Engineer: The target is the regulatory protein RecX from Streptococcus: MSQNLTSGDKGGYVLKQKLLQKGIKASLIDQKIADLDFSSLAEKVAEKLLRKYQNKLSTKTLKDKIIQTMMTKGFSYSEAKDAFNTLEIEKDEEQEFYLLNKELEKQYRKFSKKYEGYELKQRLTQNLARKGFSYDDINSALRDYL

The starting minibinder is: SSSDEEEARRVDRELAGNLSIAQEIAELAEEIVAMGGLSPGMRAYLERVVSKLQRYTAAIIDVPNDPDLLAEAKRFRDRLERLRRRVRS

The two are predicted to dock like this:
């Protein structure tokens, strides 16, 4: 491969070589981007978020919090959902019950000052449901507590 | 305990590998910028590359367990911001 150089073409040759080298480097960038594992990153982010929140949130709320946080970090909903589905969640009923009763006591102290009877039960039920607890568990806990 | 420590080391090894790849990409992009004479197409391409690296780095910035790896990720985040400015200048 030969290139003719004249007084006006010396700059043209150098420019052409620079354009060729930029193209080669861009091709290498594309290859390395393909090696960058975003699916493995999503799984690692989800796993760290699980460890951060699993002892603080109900199982229902945990899923929503992890997915929402991952979307804030720039993952798509599909990426976050798929990563969440790879998690091994070892949350037992004893922990769920502990979290529920802990929150129930907190809400009771707040609402029992203003409400009683049916209205108090309604307020507690609504707030505990917003925290992600199931109505079956809430009803059982309120039956025992009240 | 030892199982949690092993998992943390595994996570950090994989993050370190991915961060190394991201740094190689940034180095290539920096080399292109240093050659100068960026066409509008190449400038737009490099903006997309840097944006992708910035989103990747932001996604992992709180994940490392090793303080040295975390510090490396933060330095890379700052490096990417400087590169972004050079691409846009």
């Amino acid at each position: 491969m030969s290139q003719n150089l004249t007084s006006g073409d010396k700059g043209g040759y150098v420019l052409k070589q620079k354009l060729l080298q930029k193209g080669i480097k861009a091709s290498l960038i594309d290859q390395k981007i393909a090696d960058l594992d975003f699916s493995s990153l999503a799984e690692k982010v989800a796993e760290k978020l699980l460890r951060k929140y699993q002892n603080k949130l109900s199982t229902k709320t945990l899923k929503d919090k992890i997915i929402q946080t991952m979307m804030t970090k720039g993952f798509s909903y599909s990426e976050a959902k798929d990563a969440f589905n790879t998690l091994e969640i070892e949350k037992d009923e004893e922990q769920e019950f502990y979290l529920l009763n802990k929150e129930l006591e907190k809400q009771y102290r707040k609402f029992s000052k203003k409400y009683e009877g049916y209205e108090l039960k309604q307020r507690l039920t609504q707030n505990l449901a917003r925290k992600g607890f199931s109505y079956d568990d809430i009803n059982s806990a309120l039956r025992d507590y009240l | 305990s030892s199982s949690d420590e092993e998992e943390a080391r595994r996570v950090d090894r994989e993050l370190a590998g991915n961060l190394s790849i991201a740094q190689e990409i940034a180095e290539l992009a920096e080399e292109i910028v240093a050659m100068g004479g960026l066409s509008p197409g190449m400038r737009a391409y490099l903006e997309r590359v840097v944006s992708k690296l910035q989103r990747y780095t932001a996604a992992i910035i709180d994940v490392p367990n090793d303080p040295d790896l975390l510090a490396e990720a933060k330095r890379f985040r700052d490096r990417l911001e400087r590169l972004r400015r050079r691409v846009r200048s």

Analyst: All structures and binding changes here are a computational model's predictions, not observations.

Engineer: We are deciding which designs to keep, so should the binder's I32E candidate bind worse than the starting design?

Analyst: Yes, it is predicted to bind worse. In the binder's first helix, I32 packs against target K22 and K25. Glutamate forms salt bridges with both, but packing against K22 goes, along with some contacts elsewhere. Exposed charge pairs apparently don't repay the lost nonpolar contact.

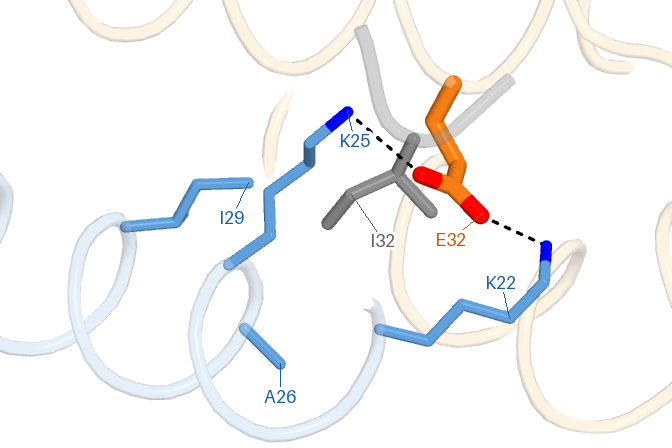
I32E beside target K22 and K25, with the old side chain gray, the new one orange and target residues blue. These views use one predicted model apiece and draw its polar contacts as dashes; the discussion ignores those that don't recur across predictions.

Engineer: True or false: compared with the running best, N18Q with Y56V changes binding very little.

Analyst: False; predicted binding improves, making this the running best. In the first helix, glutamine keeps asparagine's contact with target L36, reaches L41 and hydrogen-bonds to the D37 backbone. In the second, valine touches target L36, F38 and L41, as tyrosine did. Longer reach or reduced bulk could help, but neither replacement can take the credit alone.

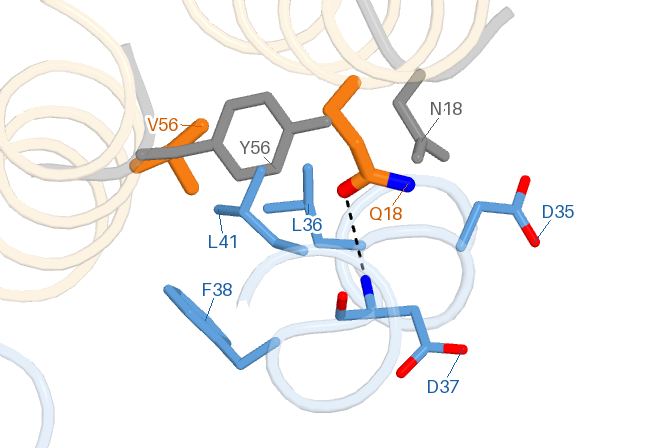
N18Q and Y56V with target L36, D37, F38 and L41.

Engineer: What would you expect V11Q to do to binding strength, if anything?

Analyst: Probably nothing, by the prediction, so valine stays. This first-helix position trades packing on target K44 for packing and a hydrogen bond with E47, seemingly an even exchange.

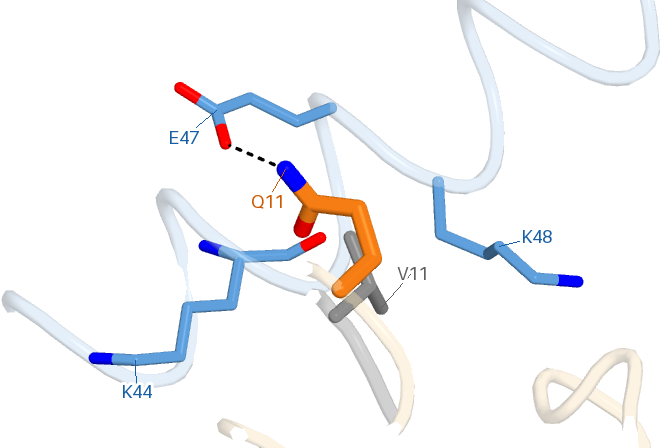
V11Q near target K44 and E47.

Engineer: Should the candidate with E7A and I25E bind worse than the running best?

Analyst: Yes, far worse in the prediction, with no reliable placement on the target. Both sit in the first helix. Alanine removes a negative charge near target E47, while glutamate puts one where isoleucine nestled against target I29, K32, I33 and L36. Burying that charge is the likelier problem, though the replacements aren't separated.

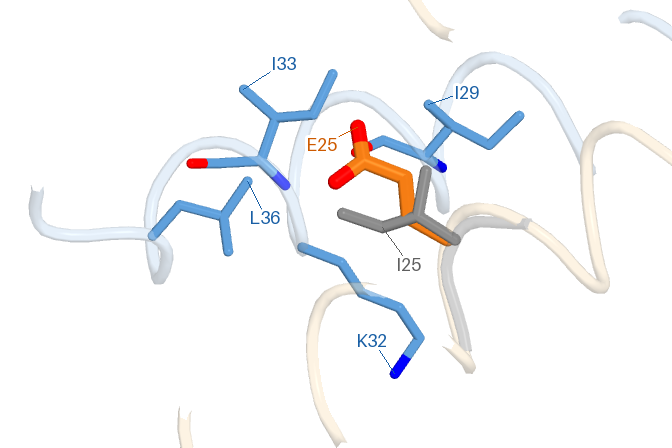
I25E, laid onto the earlier design's pose, with target I29, K32, I33 and L36.

Engineer: True or false: L15I makes little difference to binding.

Analyst: False; computed binding improves, and this becomes the running best. Leucine in the first helix rested on target K44, whereas isoleucine only grazes L41, which hardly explains the gain. A small repositioning may: binder E14 now meets target S40, binder A59 meets F38, and binder I61 gains a backbone hydrogen bond to K73, although E14's salt bridge with K44 goes.

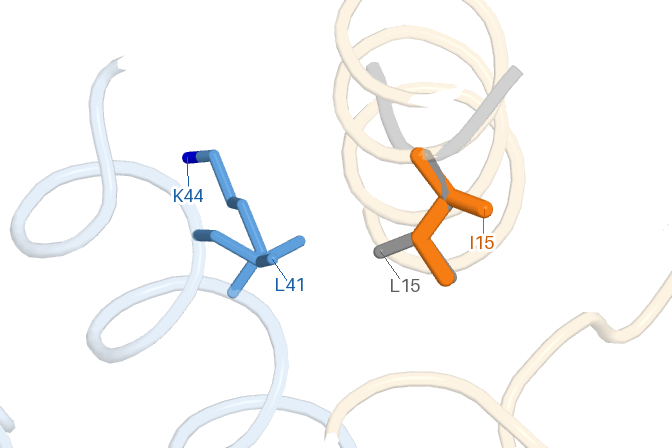
L15I near target L41 and K44.

Engineer: What do you expect from the replacement K52N?

Analyst: It probably weakens predicted binding, so lysine stays. From the second helix, K52 lies against target I33; asparagine makes no lasting contact. Lysine's long carbon chain probably acts as nonpolar packing that a short amide cannot supply.

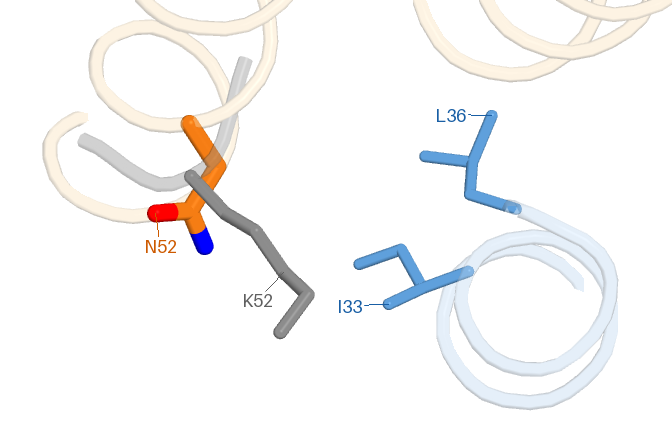
K52N near target I33 and L36.

Engineer: Should we expect Y45I to bind worse?

Analyst: No, it is predicted to bind about the same, and isn't kept. That second-helix tyrosine packs on target A26, I29 and D30, hydrogen-bonding to D30 and the A26 backbone. Isoleucine holds none of these contacts, so they appear to add little overall.

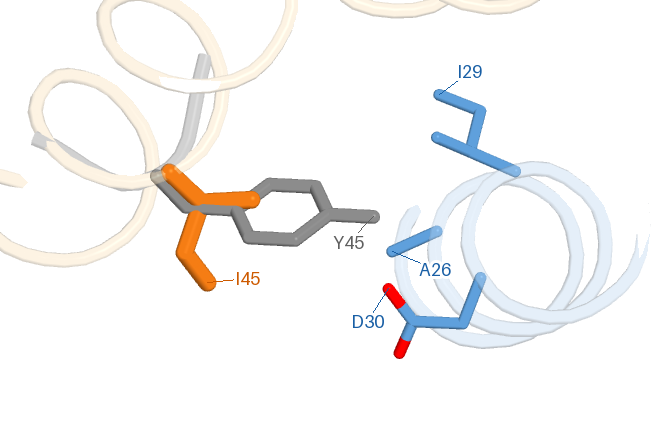
Y45I with target A26, I29 and D30.

Engineer: True or false: I25Y with L28Y changes binding very little.

Analyst: False; predicted binding deteriorates sharply, and no convincing bound arrangement emerges. These first-helix neighbors both packed on target I29 and K32, with binder I25 also covering I33 and L36. One or both rings may be too bulky for that surface. The pair is dropped.

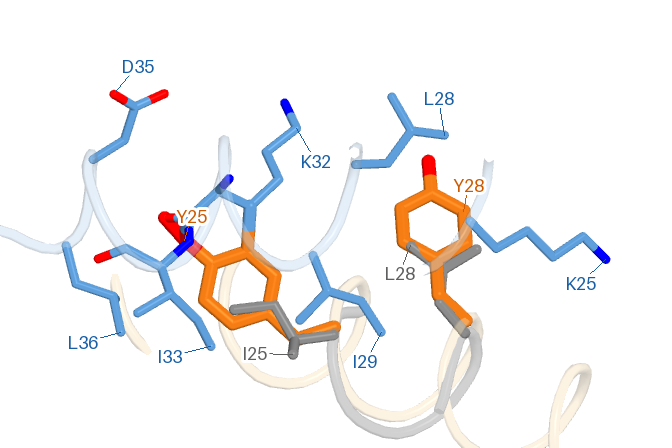
I25Y and L28Y with target L28, I29, K32, I33 and L36.

Engineer: What would L38V do to binding, if anything?

Analyst: Probably nothing, according to the model, so leucine stays. Either side chain, in the loop after the first helix, only brushes target K22, leaving little to gain or lose.

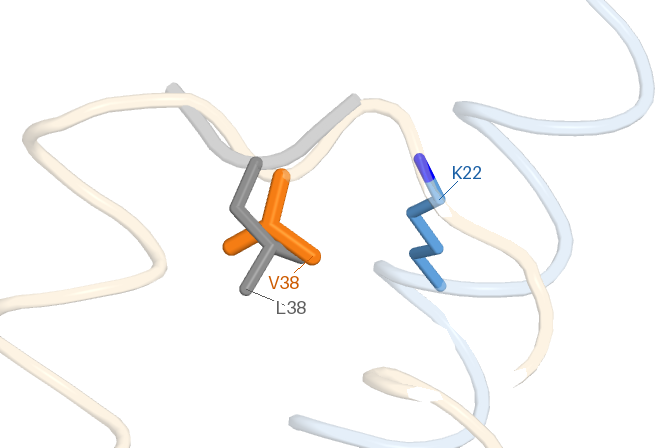
L38V near target K22.

Engineer: Should the Q18F candidate bind worse than the running best?

Analyst: Yes, it is predicted to bind far worse. Phenylalanine packs on target L36 and L41 but cannot make glutamine's hydrogen bond to the D37 backbone, and several contacts elsewhere go too. Asparagine also lacked that bond, so the ring's bulk may contribute. Glutamine stays.

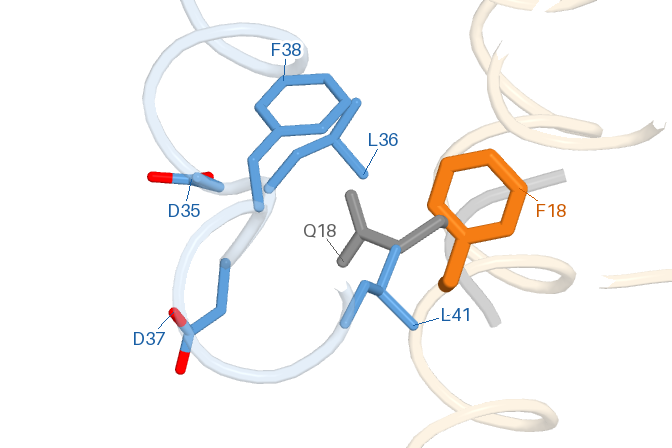
Q18F with target L36, D37 and L41.

Engineer: True or false: L28Y alone changes binding very little.

Analyst: True, as modelled, and leucine stays. Tyrosine keeps contact with target L28 and I29 while giving up K25 and K32. Since a ring is tolerated here, the earlier double-tyrosine loss points to I25Y, or to the two rings crowding each other.

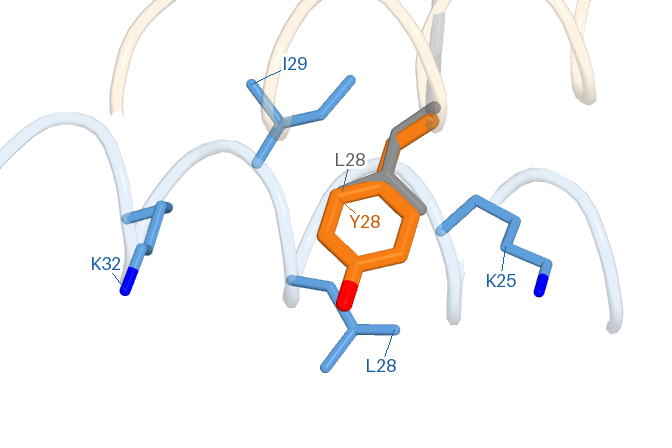
L28Y with target K25, L28, I29 and K32.

Engineer: What would you expect from I32M with P64V?

Analyst: Probably no change in predicted binding, so neither is carried forward. Methionine covers target K22, K25 and A26 just as isoleucine does, consistent with a preference for nonpolar packing there. In the loop after the second helix, proline only skimmed target K48, and valine has no stable contact.

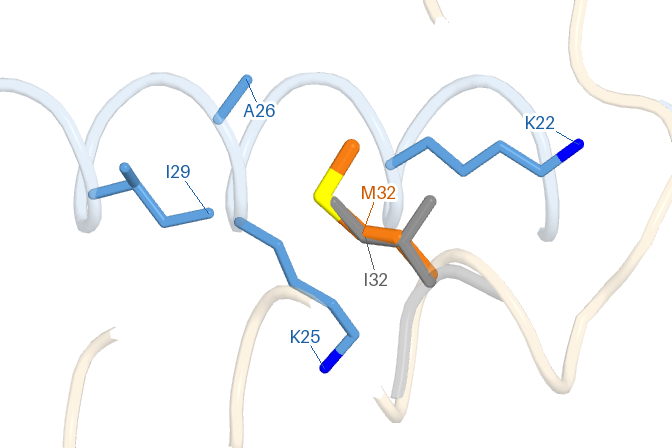
I32M with target K22, K25 and A26.

Engineer: Should E31M with I60V bind worse?

Analyst: No, about the same in the prediction, and the running best stands. In the first helix, methionine loses glutamate's salt bridge with target K25 but still packs against it. In the second, valine preserves isoleucine's contact with target L41. The exposed charge pair seems dispensable.

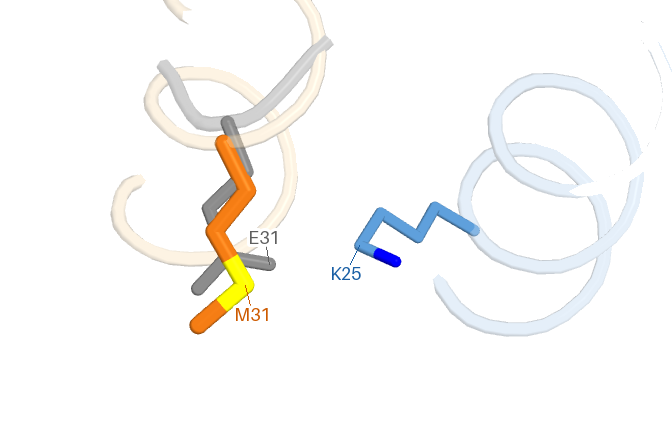
E31M beside target K25.

Engineer: True or false: V63W has little effect on binding.

Analyst: False; predicted binding deteriorates greatly, so valine stays. From the loop after the second helix, it packs on target V45 and K48, and its backbone hydrogen-bonds to K48. Tryptophan lies against K44 and K48 instead, losing V45 and that bond; binder I61's bond to target K73 also goes. The large ring probably displaces the loop.

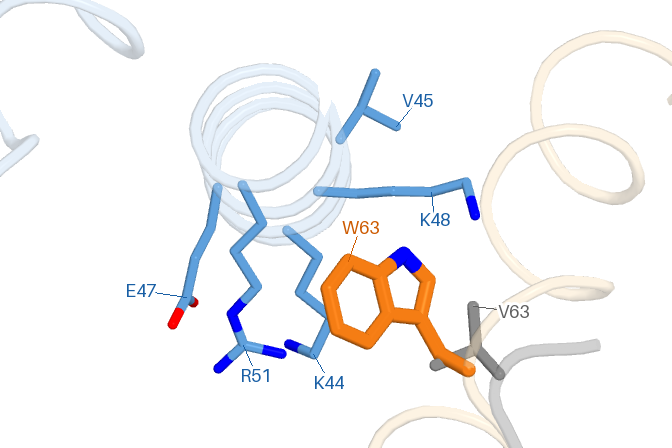
V63W, with the old binder laid onto the new pose, near target K44, V45 and K48.

Engineer: What should A58L with I61V do to binding?

Analyst: Probably nothing, as computed, and neither is kept. In the second helix, leucine turns alanine's glancing touch on target K73 into packing, while loop position 61 loses its backbone bond to that lysine. The effects may cancel, or both may be small.

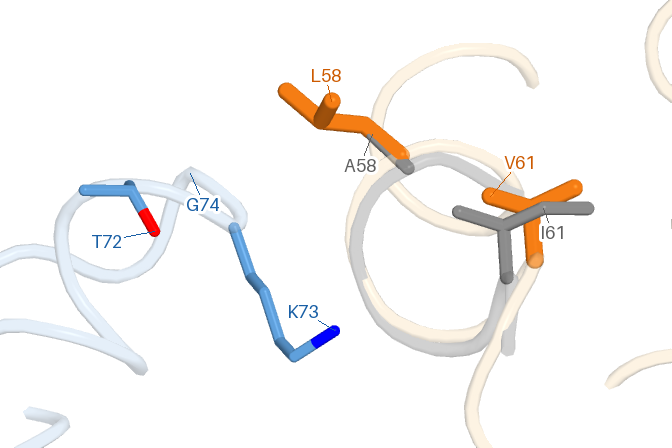
A58L and I61V near target T72, K73 and G74.

Engineer: Should the candidate with E14A and Y45F bind worse than the running best?

Analyst: No, predicted binding is about the same, so the running best stands. Alanine in the first helix still touches target K44 but loses glutamate's hydrogen bond and packing with S40. Phenylalanine keeps tyrosine's packing on target A26, I29 and D30 without its hydrogen bonds. As with Y45I, those bonds seem to matter little.

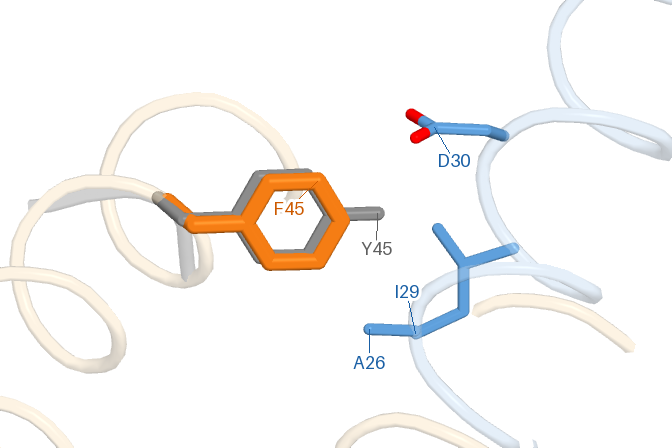
Y45F with target A26, I29 and D30.

Engineer: Which design is best overall?

Analyst: The one carrying L15I, N18Q and Y56V, predicted to bind far better than the start: SSSDEEEARRVDREIAGQLSIAQEIAELAEEIVAMGGLSPGMRAYLERVVSKLQRVTAAIIDVPNDPDLLAEAKRFRDRLERLRRRVRS

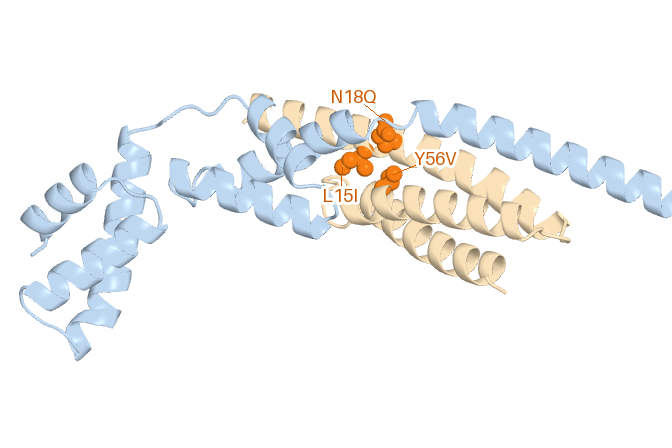
The final complex, with the target pale blue, the binder pale orange and side chains that differ from the start as orange spheres.

Engineer: What does this target want from a binder?

Analyst: The predictions favor closely fitting nonpolar side chains along target I29, I33, L36, F38 and L41. On the binder, that means isoleucine at 25, a long carbon chain at 52, and isoleucine or methionine at 32, against target K22 and K25. They favor glutamine at binder 18, reaching the target's D37 backbone, together with valine at 56, and isoleucine at 15. A compact valine at 63 suits target V45 and K48.

Binder positions 11, 14, 28, 31, 38 and 45 tolerate the replacements tried, and their exposed polar contacts seem to count for little. The predictions disfavor large rings at 18 and 63, glutamate at 32, asparagine at 52 and, probably, charge or extra bulk at 25.